# Mutating a nanobody against the toxin RelE

The target was the addiction module toxin RelE from Hymenobacter.

Target sequence (possibly one domain of the protein): MRVFSKKTITDYGNANAQAREELNIWFAQVEFAQWSNLNDLKRDMPATDYIADNRYVFNIKGNHYRLIAMIFFPTKQVYIRGIYTHAQYSKLSKKQIAVL

Starting nanobody, numbered sequentially along the chain: DVQLVESGGGLVQPGGSLRLSCAASGFTSSLFTMGWFRQAPGKEREFIGAIIIALGRTYYAVSEKGRFTISRDNSKNTLYLQMNSLRPEDTAVYYCAAVDWFTRELDDPSEYDYWGQGTLVTVSS

In silico complex, binder last:
């Protein structure tokens, strides 16, 4: 896949040292992945949840962080919408996630 | 201070072997990507290969098939380049490079934030 953007990941990891290594691993795994659909994605990352409107939620460092991305499988594109702590993510509704 | 220090360069006969070392020190976070480049006189810096440390995956330039091997000491922050069947065309300054983050463009020198001073390898009779 192609991840947009690297800067979003590096800025968050530099500001949140506990997330840094797992964001790096996530970034590498997604960039190497060739997912055609949700089943391919879940084969590699089974804890990932589809929410709505092409928004997917990834676990980073167990349940400490959540990464929300839009994924367009036909074009192999992943757009990061935000990276959140567990506490921040718990305050988001499904409708709020769908418009991130 | 963060440092990369190459060693193991020198004069070797054609068909010989050398092992280069790159010692990393002073880094507060784990390095994620480390690579080897070389530069012959009057030429551009050439990618040899890289390792993504956390994944244990190595990548080589297409032109370096089968003669060069990248490895790492699991107990040390040291990268190795084993060079076999050396030829006069392998004469160059060999550089170790590193970055804290994953990069898709492993062969692009601009993707690497840290560089060693280089070690000279001369392959001659």
């Amino acid at each position: 896949m192609r991840v947009f953007s690297k800067k979003t990941i590096t800025d968050y990891g530099n500001a949140n040292a506990q997330a840094r290594e797992e964001l790096n691993i996530w970034f590498a795994q997604v960039e190497f992945a060739q997912w055609s659909n949700l089943n391919d994605l879940k084969r590699d990352m089974p804890a990932t949840d589809y929410i709505a409107d092409n928004r997917y939620v990834f676990n980073i460092k167990g349940n400490h962080y959540r990464l929300i991305a839009m994924i367009f499988f036909p074009t192999k594109q992943v757009y990061i919408r935000g990276i959140y702590t567990h506490a921040q993510y718990s305050k988001l509704s499904k409708k709020q996630i769908a418009v991130l | 201070d963060v440092q990369l220090v190459e060693s193991g360069g020198g004069l070797v006969q054609p068909g010989g072997s050398l092992r280069l070392s790159c010692a990393a020190s002073g880094f507060t976070s784990s390095l994620f990507t480390m690579g080897w480049f070389r530069q012959a006189p009057g030429k551009e810096r050439e990618f040899i290969g890289a390792i993504i440390i956390a994944l244990g995956r190595t990548y080589y330039a297409v032109s370096e098939k089968g003669r060069f091997t990248i490895s790492r000491d699991n107990s040390k922050n040291t990268l190795y380049l084993q060079m076999n069947s050396l030829r006069p065309e392998d004469t160059a300054v060999y550089y170790c490079a590193a970055v804290d983050w994953f990069t898709r463009e492993l062969d692009d020198p601009s993707e690497y934030d840290y560089w060693g001073q280089g070690t000279l390898v001369t392959v001659s009779s």

All structures and binding outcomes described here were computed rather than measured.

## Variant 1: S30R

With S30R, the predicted affinity fell far below that of the starting design, the first incumbent. Binder Ser30, in CDR1, had no stable contact with the target, yet arginine there left no reliable bound pose. Lost contacts could not explain this; the added bulk or positive charge may have been responsible.

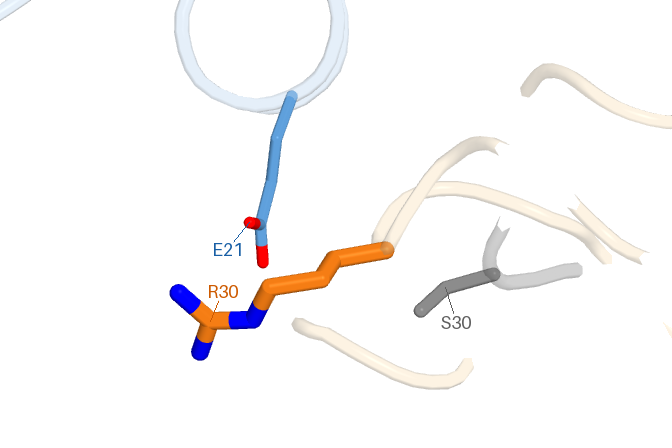
S30R overlaid on the earlier pose near target Glu21, with the old side chain gray, the new one orange and target residues blue. Here and below, any dashes link polar atoms that lie close in one sampled model; a bond that most other predictions lack is treated as absent in the text.

## Variant 2: W101S and F102W

The binder carrying W101S and F102W was predicted to bind far more weakly than the incumbent. In CDR3, Trp101 had rested against target Ile9, Thr10, Gly13, Arg20 and Asn24. Its neighbor Phe102 had nestled among target Phe27, Ala28, Glu31 and Phe32, with backbone hydrogen bonds to target Lys6 and Asn24.

The variant could not be placed with confidence. Removing one ring and enlarging the other probably spoiled the fit, although the two effects could not be separated.

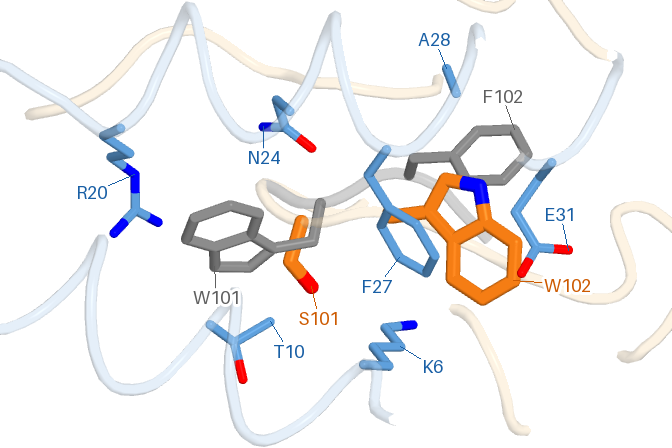
W101S and F102W overlaid on the earlier pose, with target residues including Thr10, Asn24 and Phe27.

## Variant 3: S29D and D100E

The pair S29D and D100E was computed to stabilize binding, and this variant became the incumbent. In CDR1, Ser29 had only grazed target Arg20, and Asp29 made no persistent contact. In CDR3, Glu100 kept the aspartate's salt bridge to target Arg20 and its backbone hydrogen bond to target Asn24, while binder Trp101 gained a hydrogen bond to target Asn14.

The longer acid may have let the loop settle better, or the extra negative charge may have suited the target arginine. Neither mutation was tested alone.

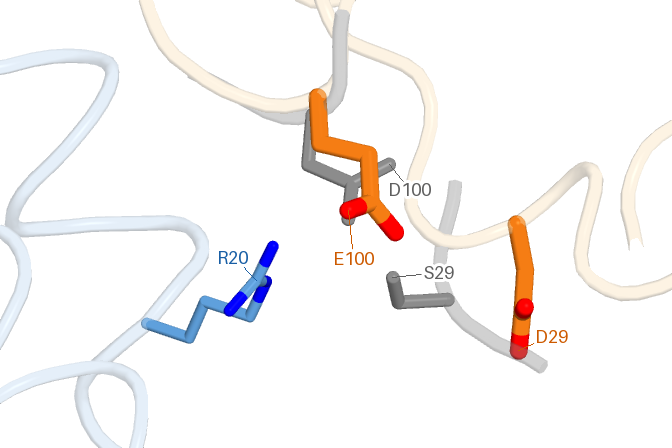
S29D and D100E, shown with target Arg20.

## Variant 4: S30D and F32S

Introduced into CDR1, S30D and F32S severely compromised the modelled affinity. Binder Ser30 had merely brushed target Arg20, whereas binder Phe32 had covered Asn24, Ile25 and Ala28 on a target helix. No dependable pose remained. Serine could hardly replace that broad nonpolar surface, though the new aspartate may also have contributed.

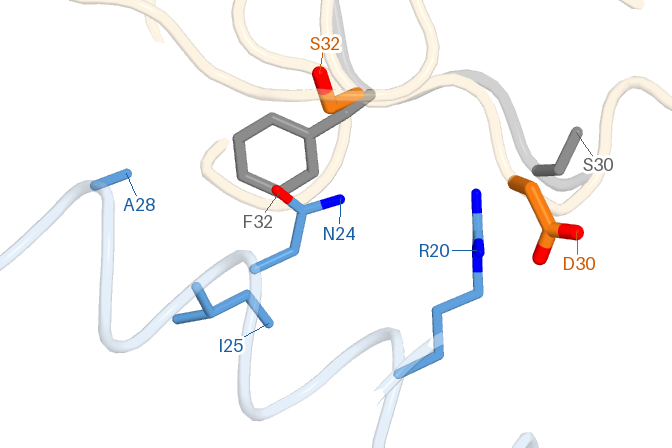
S30D and F32S overlaid on the earlier pose, with target Arg20, Asn24, Ile25 and Ala28.

## Variant 5: W101T

W101T was predicted to be highly detrimental, and gave no trustworthy pose. The binder's indole had stretched from target Ile9, Thr10 and Gly13 across to Arg20 and Asn24, while hydrogen bonding to target Asn14. Threonine was presumably too short to span this surface. Here, replacing the tryptophan was by itself enough for a large loss.

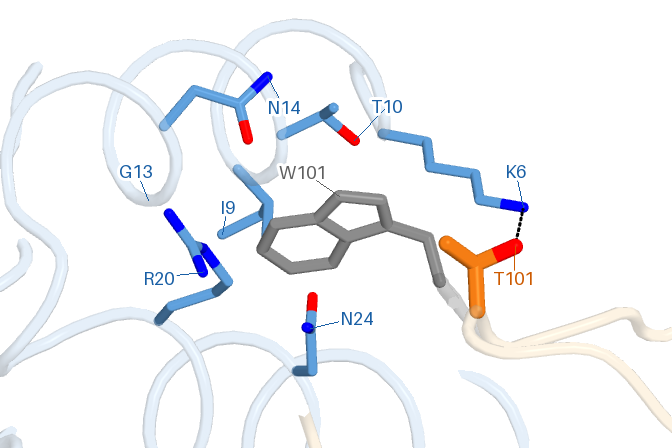
W101T, with target residues including Ile9, Asn14 and Arg20.

## Variant 6: T103Y

With T103Y, the expected affinity dropped steeply. Thr103, in CDR3, had made only glancing contact with target Lys6, but the tyrosine variant had no convincing bound arrangement. So small a contact did not explain the loss. The ring may have crowded the interface or altered the loop carrying Trp101 and Phe102.

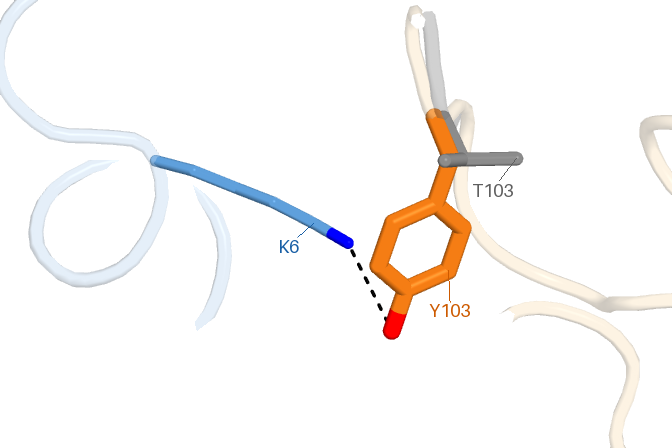
T103Y, shown with target Lys6.

## Variant 7: Y59F and F102N

The binder with Y59F and F102N was computed to bind much more weakly than the incumbent, and its pose was uncertain. Tyr59 in CDR2 and Phe102 in CDR3 had both leaned on target Phe32. Y59F removed only a hydroxyl, whereas F102N put a small polar amide where a ring had also met target Phe27, Ala28 and Glu31. Chemistry made F102N the likelier cause, but it was not isolated.

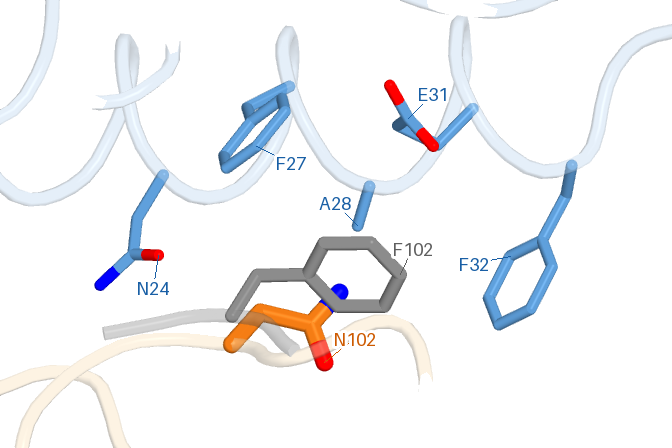
F102N overlaid on the earlier pose, with target Asn24, Phe27, Ala28, Glu31 and Phe32.

## Variant 8: W101F and R104K

Together, W101F and R104K strongly destabilized the modelled binding. Binder Phe101 retained much of the tryptophan's footprint, but lost target Ile9 and touched target Asn14 without a hydrogen bond, as expected for a ring with no donor.

Further along CDR3, Arg104 had formed a salt bridge with target Glu31 and a hydrogen bond to the backbone of target Met1. Lys104 lost both, instead lying against Glu31 and hydrogen bonding to its backbone. Both conservative mutations thus gave up specific interactions, and either could have mattered.

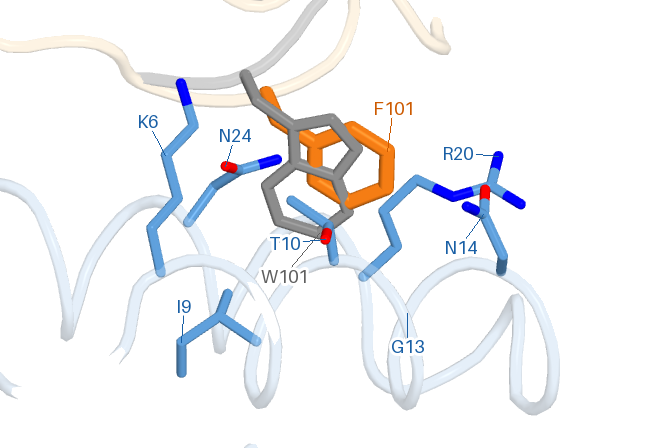
W101F, with target residues including Ile9, Thr10 and Asn14.

## Variant 9: E100H

Placed in CDR3, E100H greatly reduced the predicted affinity and left no credible pose. Binder Glu100 had paired with target Arg20 and made a backbone hydrogen bond to target Asn24. Aspartate and glutamate had both supported the salt bridge, so the missing negative charge was a plausible cause.

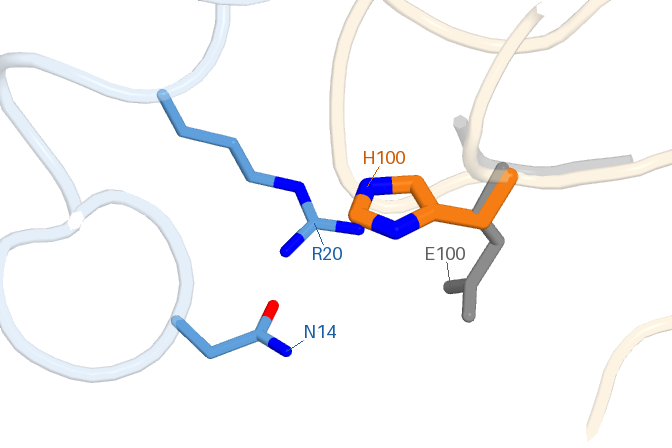
E100H overlaid on the earlier pose, with target Asn14 and Arg20.

## Variant 10: L55P and E100V

The prediction for L55P with E100V was strongly unfavorable, with no well-defined complex. Leu55, in CDR2, had only skimmed target Ile25, Ala28 and Gln29, but proline could have distorted the loop's backbone. Valine at binder position 100 removed the charge that paired with target Arg20. That loss echoed E100H, although the proline's share was unknown.

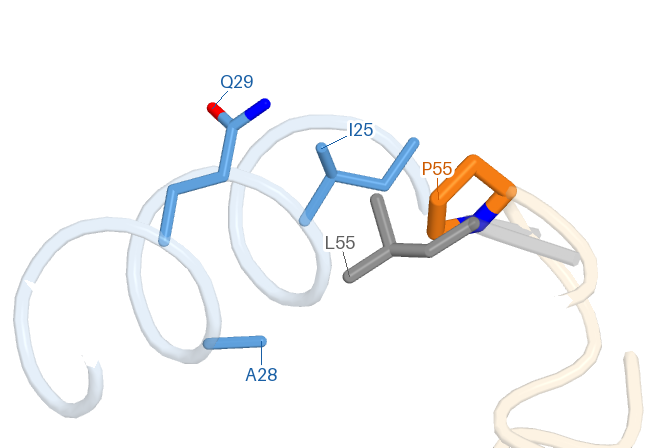
L55P overlaid on the earlier pose, with target Ile25, Ala28 and Gln29.

## Variant 11: Y59L and W101D

With Y59L and W101D, the computed affinity fell sharply, and the binder could not be reliably positioned. Leucine removed the CDR2 ring that had met target Phe32, while aspartate put a short, charged group in place of the CDR3 indole. The earlier tryptophan replacements suggested that W101D could suffice, leaving the effect of Y59L unresolved.

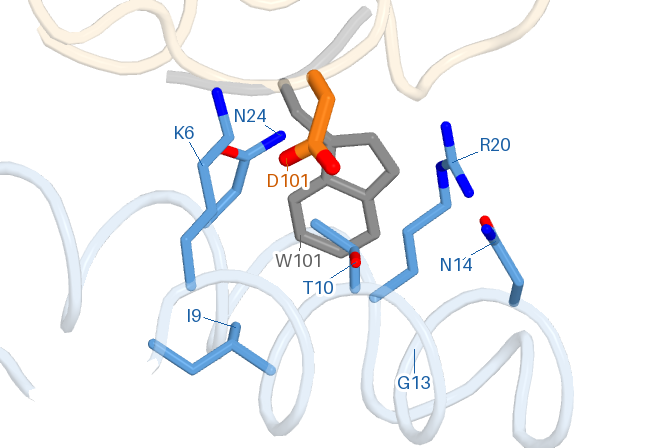
W101D overlaid on the earlier pose, with target residues including Ile9, Gly13 and Arg20.

## Variant 12: R104A

The R104A binder was predicted to bind more weakly than the incumbent, a clear loss but a smaller one than those before it. Ala104 scarcely reached target Glu31, giving up that salt bridge and the hydrogen bond to the target Met1 backbone. It also removed a positive charge close to target Arg2, and binder Arg57 gained contact with target Phe32, but these changes apparently did not compensate.

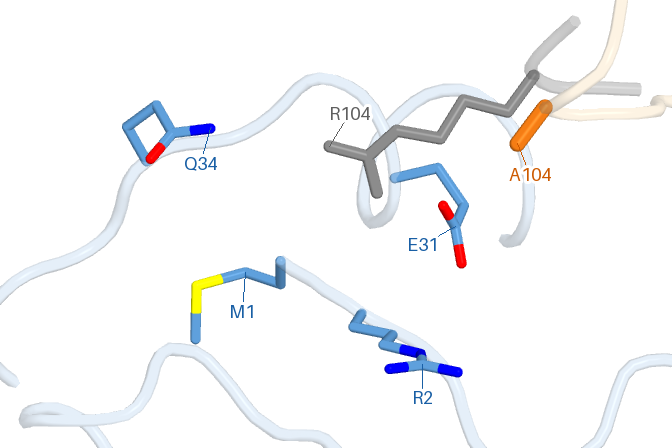
R104A, with target Met1, Arg2, Glu31 and Gln34.

## Variant 13: T33I

T33I stabilized binding in the prediction and was carried forward, alongside S29D and D100E, in the new incumbent. Neither threonine nor isoleucine at this CDR1 position made a lasting contact with the target, so direct contacts did not explain the gain. The more hydrophobic side chain may have helped support the binding loops from within the nanobody.

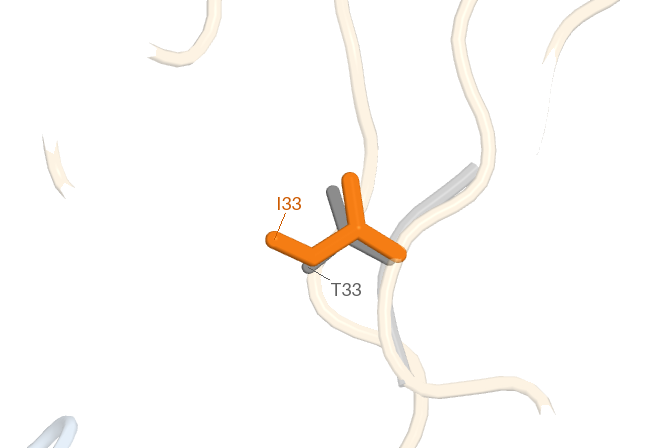
T33I, with no target residue close enough to be drawn.

## Variant 14: F32V

Introduced into the new incumbent, F32V badly compromised the expected affinity. Binder Phe32 had still lain across target Asn24, Ile25 and Ala28, and valine yielded no reliable pose. Taken with the variant containing F32S, this suggested that the position needed the reach or flat face of a ring as well as hydrophobicity.

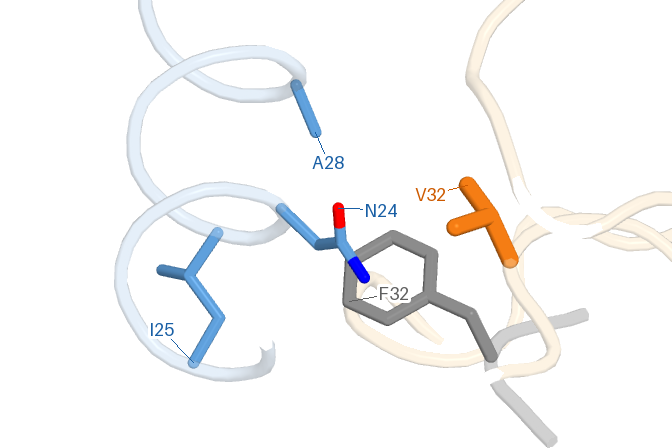
F32V, with target Asn24, Ile25 and Ala28.

## Variant 15: R104Y

R104Y was predicted to be of little consequence, and the incumbent stayed. Binder Tyr104 gave up the arginine's bonds to target Met1 and Glu31, and instead lay against target Glu31 and Phe32. The ring's packing seemed to offset the lost polar interactions, an exchange that alanine had been too small to make.

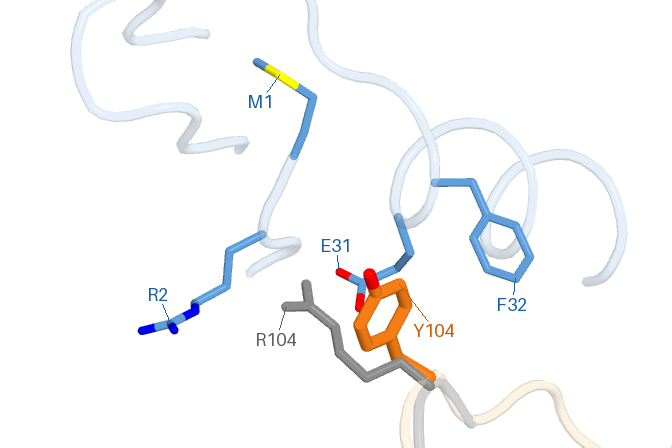
R104Y, with target Met1, Arg2, Glu31 and Phe32.

## Variant 16: W101K

With W101K, the modelled affinity fell far below the incumbent's, and no secure pose emerged. Despite its length, lysine lacked the flat surface that binder Trp101 had laid over target Ile9, Thr10 and Gly13. Its charge may also have been unwelcome near target Arg20, but loss of the indole was the feature shared by every replacement here.

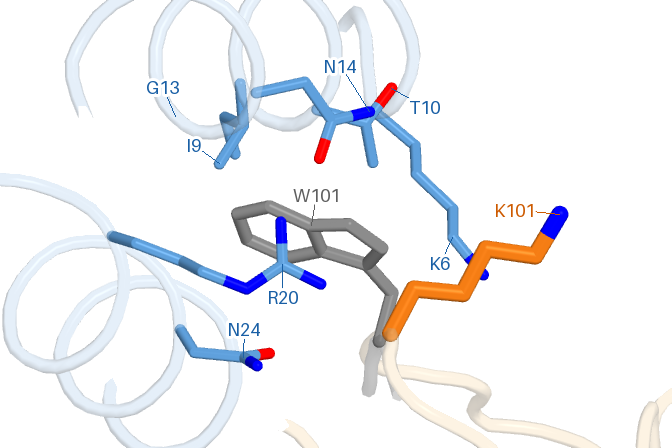
W101K overlaid on the earlier pose, with target residues including Lys6, Asn14 and Arg20.

## The final design

The best design was variant 13, carrying S29D, T33I and D100E. It was predicted to bind far better than the starting nanobody, with a confidently modelled interface.

Final sequence: DVQLVESGGGLVQPGGSLRLSCAASGFTDSLFIMGWFRQAPGKEREFIGAIIIALGRTYYAVSEKGRFTISRDNSKNTLYLQMNSLRPEDTAVYYCAAVEWFTRELDDPSEYDYWGQGTLVTVSS

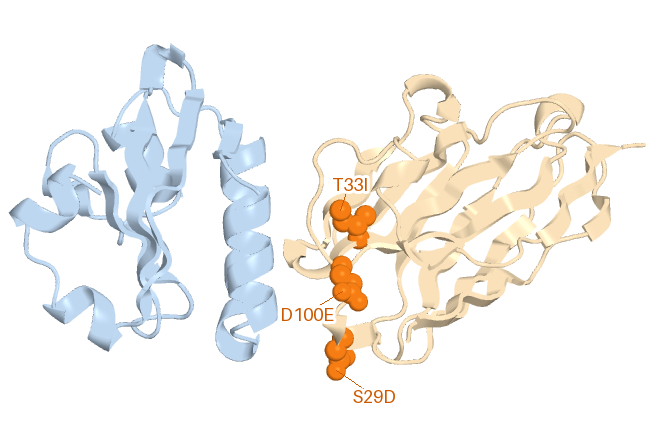
The final complex, with the target pale blue, the binder pale orange and the side chains that differ from the start as orange spheres.

## What this target wants from a binder

The predictions favored large aromatic side chains against the target's helices. Binder position 101 needed tryptophan, with its broad packing and hydrogen bond to target Asn14, and binder position 32 favored phenylalanine over target Asn24, Ile25 and Ala28. Binder Phe102, Ile52 and Tyr59 gathered around target Phe32, with Ala54 against target Ile25, though none of these was mutated alone.

They also favored an acid at binder position 100 facing target Arg20, best as glutamate accompanied by Asp29, and isoleucine at the noncontacting binder position 33. Position 104 did about equally well engaging target Glu31 through arginine's charge or tyrosine's ring. The changes to avoid were shrinking the central aromatics, removing the acid at 100, trimming 104 to alanine, and introducing arginine at 30 or tyrosine at 103.